Student: The target is a DUF222 domain-containing protein from Mycobacteriaceae: MKSMSRLARHAHPASPTYLLTDRLHRERTVRVTADEITATVSTWLAPLEVQTPLVDELCRSIQDGAWSQAHAIADMLSLDVTVAA

The starting antibody Fv is: VH: EVQLLESGGGLVQPGGSLRLSCAASGFTFSSYAMSWVRQAPGKGLEWVSSINYSGTPTYYADSVKGRFTISRDNSKNTLYLQMNSLRAEDTAVYYCARGPRSTPTDYKKDPVWGQGTTVTVSS VL: QAVLTQPASLSASPGASASLTCTLRSGISVGGKNIYWYQQKPGSPPQYLLRYYSDEYKQQGSGVPSRFSGSKDASANAGILLISGLQSEDEADYYCMISQSYVLVFGGGTKLTVL

Predicted complex (target, then binder):
Amino acid sequence: MKSMSRLARHAHPASPTYLLTDRLHRERTVRVTADEITATVSTWLAPLEVQTPLVDELCRSIQDGAWSQAHAIADMLSLDVTVAA
Amino acid sequence: EVQLLESGGGLVQPGGSLRLSCAASGFTFSSYAMSWVRQAPGKGLEWVSSINYSGTPTYYADSVKGRFTISRDNSKNTLYLQMNSLRAEDTAVYYCARGPRSTPTDYKKDPVWGQGTTVTVSS
Amino acid sequence: QAVLTQPASLSASPGASASLTCTLRSGISVGGKNIYWYQQKPGSPPQYLLRYYSDEYKQQGSGVPSRFSGSKDASANAGILLISGLQSEDEADYYCMISQSYVLVFGGGTKLTVL
């Protein structure tokens, strides 16, 4: 696990944000920081009876900038994720 | 149609062994965790063991640890429970139950249980 | 301490309503769980009735009458099975269940008597 201060990608004080969309509830899009991804996705998956390490792997892929892997994992979880402005 | 069919129950003496099987059909067996649940005569429902979709990890109730082994053969769509060192208190109907899926696809589906197979441990 | 607590018995009159509770122990929030309900009559396997997570995430079992419904009482940390318009055939044992990291956890069951 890496901290934002150790792996900072910007000199800017604000953390990057992302748009997460729940495809199963298509109107549900939220803006999150990287630290909020695991909790947000876990909350969405809880009613669906899904148990998977993919949520943590999604978060790691985004933090590491491995976007090809992040999009593949998001697709398996029925999510869309993009970088927000 | 989604089905789970248990077999292998019977009468056995204390200290004996039995192997239960659960044949699955109508769904992608390898995408689901699976469980065994039992009910002793006149008693409530008791979880026994679970196994993840790939075959590991496995989980056991304290009452059966070290005596029972859950396994699966995804190529045969079959779940197993090897029961050793059987005791009178293991007497129950044993049910196979489909557990969580590895990815979100089918929220609206009913939970799936088998009809049960009876194990009687008696002298 | 039991993970799920159900009263051992409950009586109600035909045509009335019964409210069956399933209380989760401290440390496990009802708000984060699907609460499953099963009916069992003597000599028969348990029959799935319904599950309730929220009004957005609930599911009635196939063939289960609409007079059976689920809800939650957040202040009591409990799942609720409501049976309205009680009929004599509703006399049965009722179990609640949650799934917790591949472990199925059952309540002790409530025997409902319809008098």
């Amino acid at each position: 696990m890496k901290s934002m201060s150790r792996l900072a990608r910007h000199a800017h004080p604000a953390s990057p944000t992302y748009l997460l969309t729940d495809r199963l509830h298509r109107e549900r899009t939220v803006r999150v920081t990287a630290d909020e991804i695991t909790a947000t996705v876990s909350t969405w998956l809880a009613p669906l009876e899904v148990q998977t390490p993919l949520v943590d792997e999604l978060c790691r892929s985004i933090q590491d900038g491995a976007w090809s892997q992040a999009h593949a994992i998001a697709d398996m979880l029925s999510l869309d994720v993009t970088v927000a402005a | 149609e989604v089905q789970l069919l248990e077999s292998g129950g019977g009468l056995v003496q204390p200290g004996g062994s039995l192997r239960l099987s659960c044949a699955a059909s109508g769904f992608t067996f390898s995408s689901y965790a699976m469980s065994w649940v039992r009910q002793a005569p006149g008693k409530g429902l008791e979880w026994v063991s679970s196994i993840n979709y790939s075959g590991t990890p496995t989980y056991y109730a304290d009452s059966v640890k070290g005596r029972f082994t859950i396994s699966r053969d995804n190529s045969k769509n079959t779940l197993y429970l090897q029961m050793n060192s059987l005791r009178a208190e293991d007497t129950a109907v044993y049910y196979c139950a489909r557990g969580p899926r590895s990815t979100p696809t089918d929220y609206k589906k009913d939970p799936v249980w088998g009809q049960g197979t009876t194990v009687t441990v008696s002298s | 301490q039991a993970v799920l607590t159900q009263p051992a018995s409950l009586s109600a009159s035909p045509g009335a309503s019964a409210s069956l509770t399933c209380t989760l122990r401290s440390g496990i929030s009802v708000g984060g769980k699907n609460i499953y309900w099963y009916q069992q009559k003597p000599g028969s396997p348990p029959q799935y009735l319904l599950r309730y997570y929220s009004d957005e995430y609930k599911q009635q079992g196939s063939g289960v009458p609409s007079r059976f419904s689920g809800s939650k009482d957040a202040s009591a940390n409990a799942g609720i099975l409501l049976i309205s318009g009680l009929q004599s055939e509703d006399e049965a044992d009722y179990y609640c269940m949650i799934s917790q990291s591949y472990v199925l956890v059952f309540g002790g069951g409530t025997k409902l008597t319809v008098l």

Tutor: All structures and outcomes here are computed predictions, with nothing measured in a lab.

Student: Numbering sequentially along the heavy chain (HC) and light chain (LC), what does LC Y53V/Y57W do? In CDR-L2, Tyr53 rests on target Ala46 and Pro47, while Tyr57 hydrogen-bonds to target His25 and touches Pro47 and Leu48.

Tutor: This mutant is expected to be a much weaker binder, so the starting design remains our template. No reliable placement on the target emerges, and neither substitution can be blamed alone.

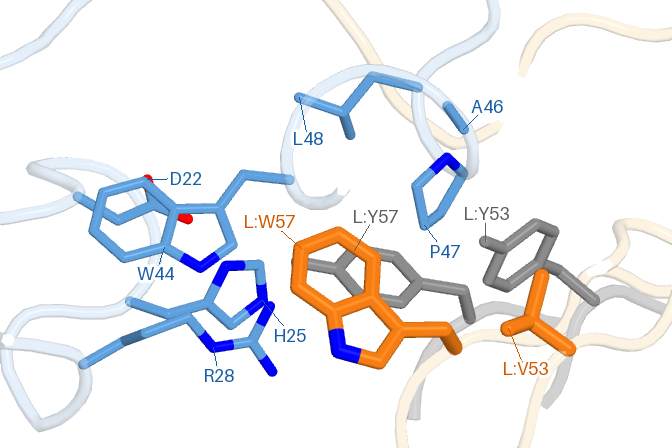
LC Y53V/Y57W near target His25, Ala46 and Pro47, with old side chains gray, new ones orange and target residues blue. The close-ups each come from a single predicted structure, whose polar contacts are dashed; some don't hold up in repeat predictions, and the text doesn't count them.

Student: What about LC Y53K alone, replacing the ring over target Ala46 and Pro47?

Tutor: Again we expect a much weaker binder, with an uncertain position. Perhaps lysine cannot replace the ring's flat surface.

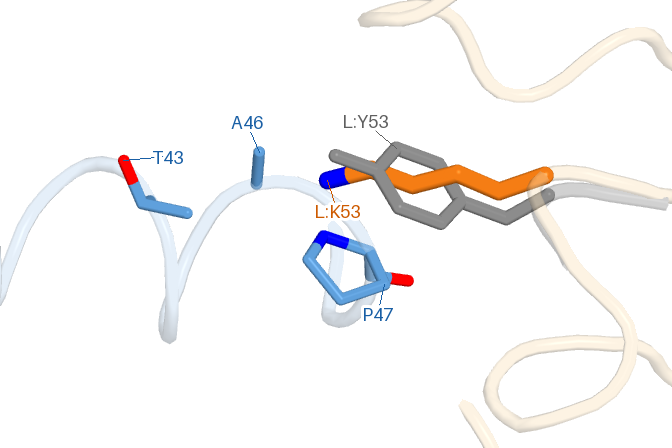
LC Y53K laid onto the template's pose, beside target Thr43, Ala46 and Pro47.

Student: And LC Y53R, at the same spot?

Tutor: Predicted binding is about the same, and the template keeps tyrosine. Arginine still lies against target Pro47. Its flat guanidinium group may stand in for a ring, which would explain why it differs from the similarly charged lysine.

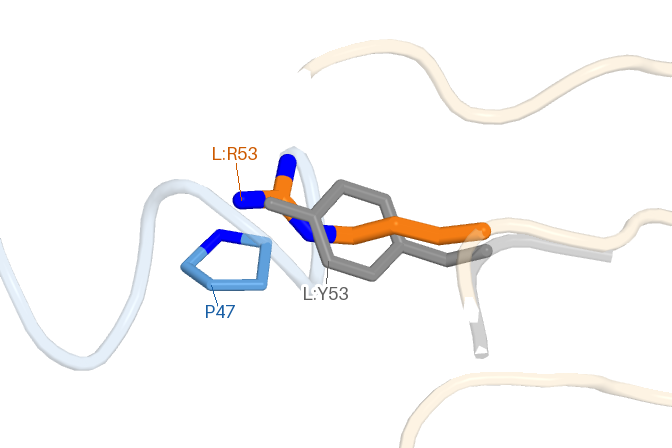
LC Y53R beside target Pro47, with the old binder laid onto the new pose.

Student: HC T103L with LC Y57K changes a CDR-H3 threonine touching target Met76 and the tyrosine bonded to target His25. What happens?

Tutor: The pair is expected to give a weaker binder. Losing the tyrosine may matter, but the modelled complex is too uncertain to show why.

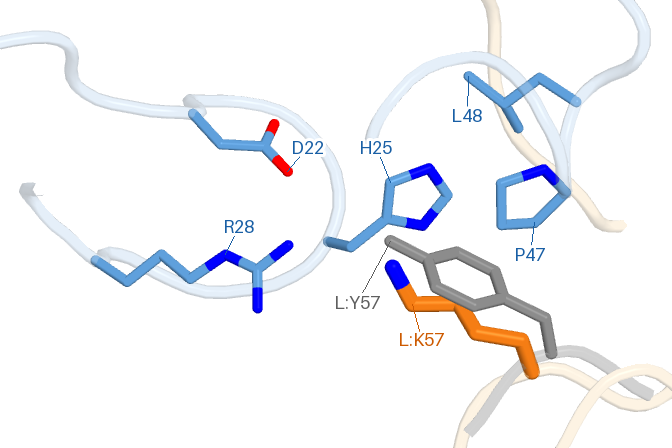
LC Y57K near target His25, Arg28, Pro47 and Leu48.

Student: How about HC Y53I/P100Y/P104Y? HC Tyr53 grazes target Gln51 and Pro53, HC Pro100 touches Gln51, and HC Pro104 nestles among target Leu45, Val50 and Leu77.

Tutor: A much weaker binder is expected, with no dependable pose. Replacing two prolines with bulky rings might reshape CDR-H3, though the three effects cannot be separated.

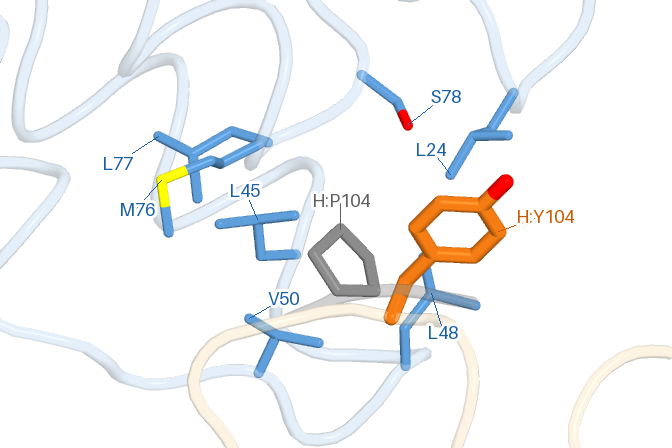
HC P104Y among target Leu45, Val50 and Leu77.

Student: Take HC P100R with LC N34S/Y57I. Besides those proline and tyrosine contacts, it alters Asn34 in CDR-L1, which hydrogen-bonds to target Glu49 and the Pro47 backbone.

Tutor: That is expected to be a weaker binder. Its contacts cannot be read reliably, but losing the LC hydrogen bonds is a plausible cost.

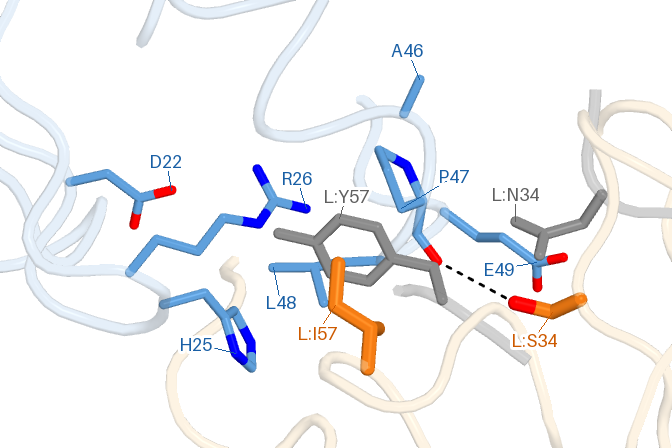
LC N34S/Y57I near target His25, Pro47 and Glu49.

Student: And HC T103M with LC N34R/Y57L, where the old residues meet target Met76, Glu49 and His25, respectively?

Tutor: The prediction is a much weaker binder, so the template is still the starting design. Arginine could in principle pair with target Glu49, but no trustworthy arrangement appears to support that.

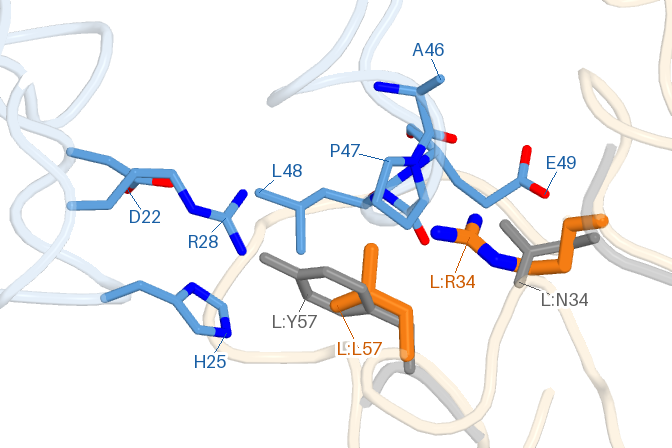
LC N34R/Y57L laid onto the template's pose, near target His25, Pro47 and Glu49.

Student: In CDR-L3, Tyr102 leans on target Gln51 and hydrogen-bonds to its backbone. What does LC Y102H do?

Tutor: It is expected to be a stronger binder and becomes the template. Histidine stays against Gln51 and now bonds to its side chain, perhaps a better polar match for the smaller ring. Elsewhere, LC Tyr57 loses contact with target Leu48.

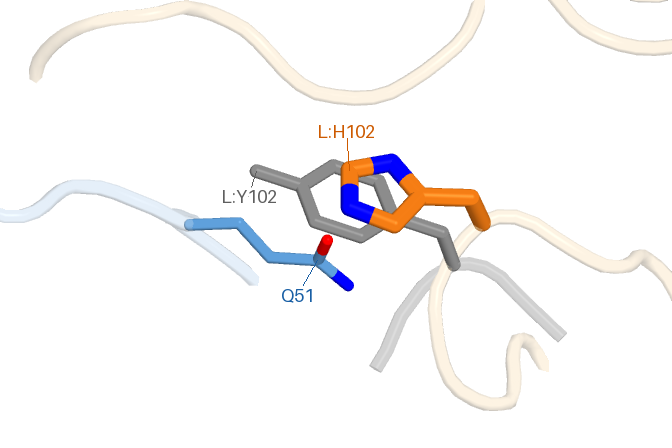
LC Y102H beside target Gln51.

Student: What of HC T105R with LC Y36R? The threonine brushes target Leu24 and Leu48, and the tyrosine both packs against and hydrogen-bonds to target Glu49.

Tutor: We expect a weaker binder than the new template. LC Arg36 forms a salt bridge with Glu49, but LC Asn34 loses its bond to that glutamate, and HC Arg105 only skims target Asp75 and Ser78. The charge pair may not repay the disturbed network.

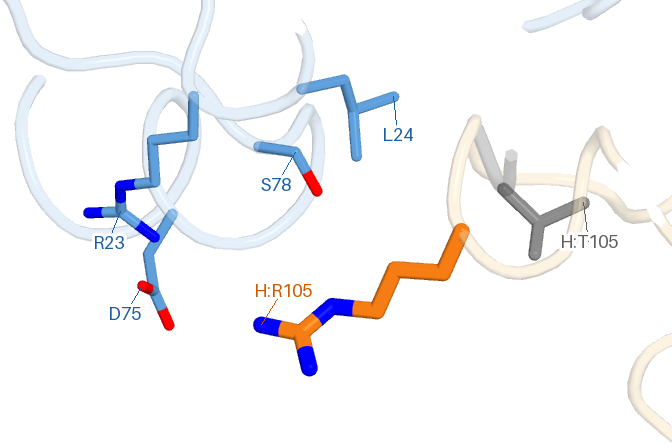
HC T105R near target Leu24, Asp75 and Ser78.

Student: In this template, HC Pro104 contacts target Leu24, Leu45, Val50 and Leu77. How does HC P104M fare?

Tutor: It comes out as a weaker predicted binder. Methionine trades target Val50 for Leu48. Although new contacts form elsewhere, HC Thr103 leaves target Met76 and HC Tyr107 leaves target Pro47, suggesting that the longer side chain shifts the loop.

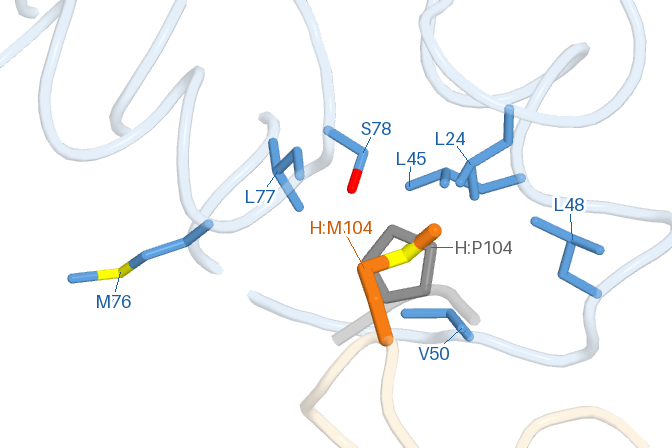
HC P104M among target Leu24, Leu45, Leu48 and Leu77.

Student: And HC P100K/R101F/Y107W? Here the proline grazes target Glu49, the arginine grazes Val50 and Gln51, and the tyrosine covers Pro47 and Leu48.

Tutor: This mutant is expected to be a weaker binder. Lysine and phenylalanine make only glancing contacts, tryptophan keeps just Leu48, and HC Thr103 loses target Met76. The added bulk apparently finds little to grip.

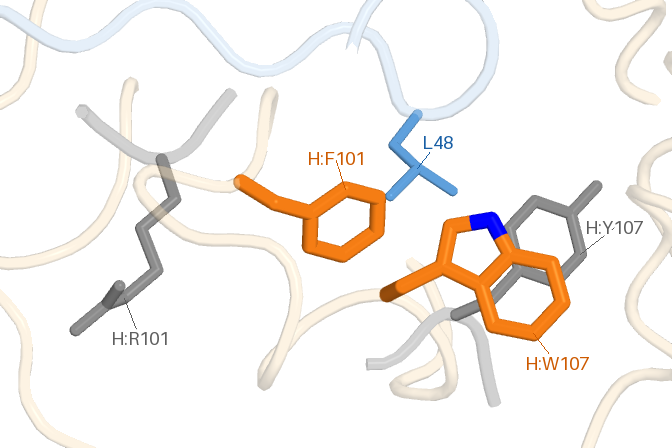
HC R101F/Y107W near target Leu48, with the old binder laid onto the new pose.

Student: What if HC P104W puts tryptophan into the proline's hydrophobic patch?

Tutor: A much weaker binder is expected. Tryptophan reaches target Leu48 and Ser78 but loses Leu45, and other binder residues lose contacts with target Met76, Pro47 and Ala46. Together with the methionine and tyrosine mutants, this suggests the site suits something compact and rigid.

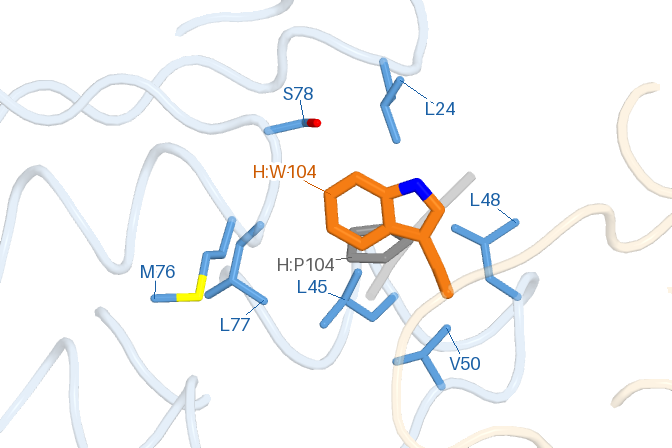
HC P104W among target Leu24, Leu48, Val50, Leu77 and Ser78.

Student: LC S99Y/H102Y replaces a CDR-L3 serine that hardly reaches target Glu49, and reverts the histidine bonded to target Gln51. What follows?

Tutor: We expect a stronger binder, and it becomes the template. LC Tyr99 and HC Pro100 now pack against Glu49, LC Asn34 gains a bond to the target's Ala46 backbone, and LC Tyr102 rests on Gln51. Only S99Y separates this mutant from the start, so it earns the credit for that gain, probably by filling space beside Glu49.

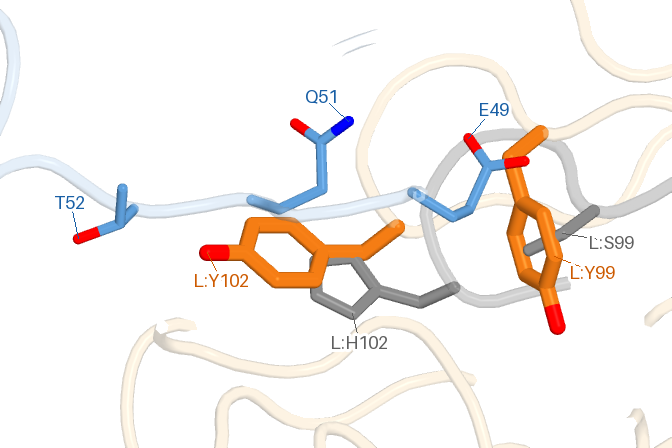
LC S99Y/H102Y near target Glu49, Gln51 and Thr52.

Student: How about HC P57L/S102I with LC L104M? HC Ser102 hydrogen-bonds through its backbone to target Thr52, while the other two have no lasting target contact.

Tutor: It is expected to be a stronger binder, and all three substitutions enter the template. HC Ile102 keeps the backbone bond and adds packing against target Thr52 and Pro53, while HC Tyr107 regains target Pro47. The other two new residues remain off the interface. The added packing is a plausible reason, but no mutant isolates it.

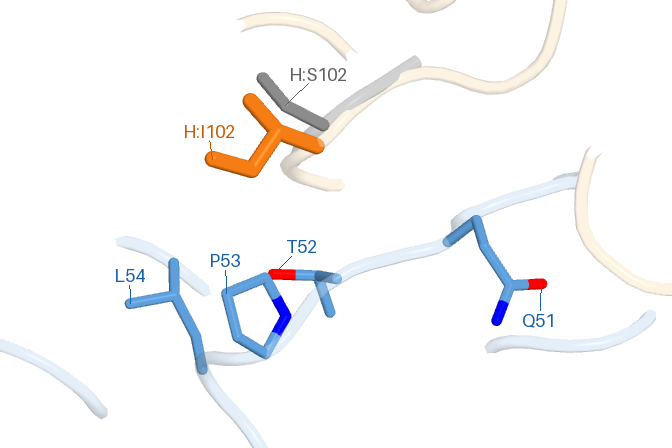
HC S102I beside target Thr52 and Pro53.

Student: What does LC Y36H do to the tyrosine that lies against target Glu49 and bonds to it?

Tutor: The expectation is a weaker binder. Histidine preserves the hydrogen bond but loses the packing, and HC Pro100 also leaves Glu49. As with arginine here, a polar partner alone seems insufficient.

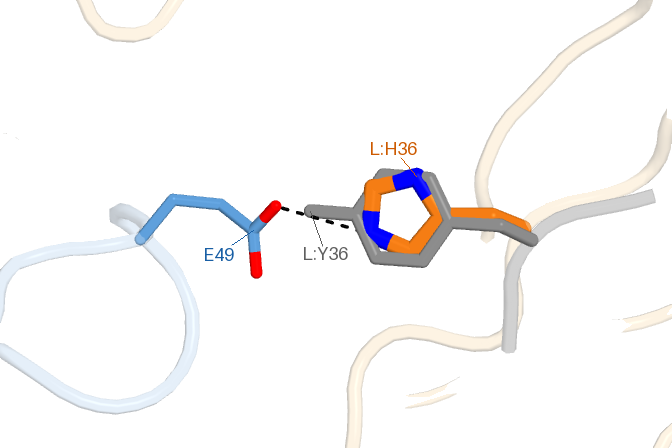
LC Y36H beside target Glu49.

Student: And HC T105A, where the threonine just brushes target Leu48?

Tutor: Expected binding is essentially unchanged, so the template stays. Alanine makes no consistent target contact, suggesting that the threonine contributes little.

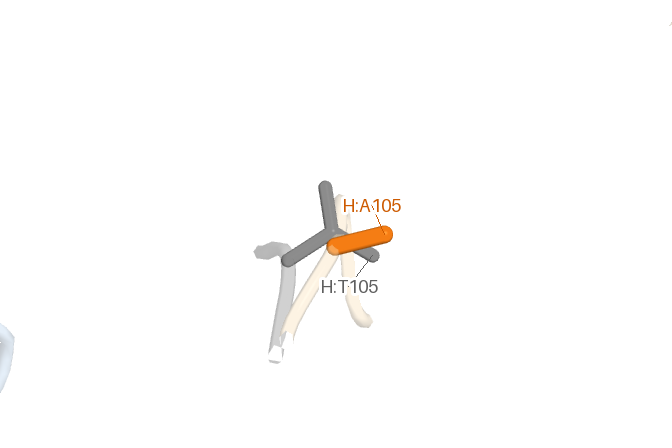
HC T105A, with no target residue close enough to be drawn.

Student: Which design comes out best overall?

Tutor: The one carrying HC P57L/S102I and LC S99Y/L104M. It has a confidently modelled interface and is expected to be a much stronger binder than the start: VH: EVQLLESGGGLVQPGGSLRLSCAASGFTFSSYAMSWVRQAPGKGLEWVSSINYSGTLTYYADSVKGRFTISRDNSKNTLYLQMNSLRAEDTAVYYCARGPRITPTDYKKDPVWGQGTTVTVSS VL: QAVLTQPASLSASPGASASLTCTLRSGISVGGKNIYWYQQKPGSPPQYLLRYYSDEYKQQGSGVPSRFSGSKDASANAGILLISGLQSEDEADYYCMIYQSYVMVFGGGTKLTVL

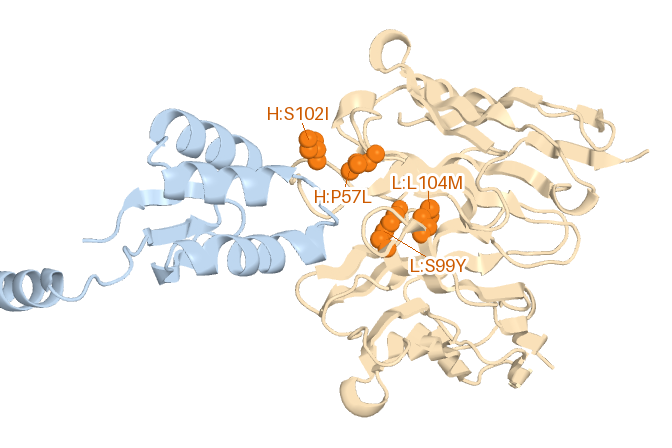
The final complex, with the target pale blue, the binder pale orange and side chains that differ from the start as orange spheres.

Student: So what does this target want from a binder?

Tutor: The predictions favor close cover of target residues Leu45 to Pro53. Around target Glu49, they favor tyrosines at LC 36 and 99, with LC Asn34 bonding to the glutamate and nearby backbone. Around target Pro47, they favor flat side chains: HC Tyr107, tyrosine or arginine at LC 53, and LC Tyr57, which also bonds to target His25. Tyrosine or histidine at LC 102 can meet target Gln51.

In CDR-H3, they favor compact Pro104 in the target's hydrophobic patch, alongside Pro100 and Thr103, and probably isoleucine at 102 against target Thr52 and Pro53. They argue against bulk at HC 104, lysine at LC 53, and giving up packing around target Glu49 for a hydrogen bond or salt bridge alone.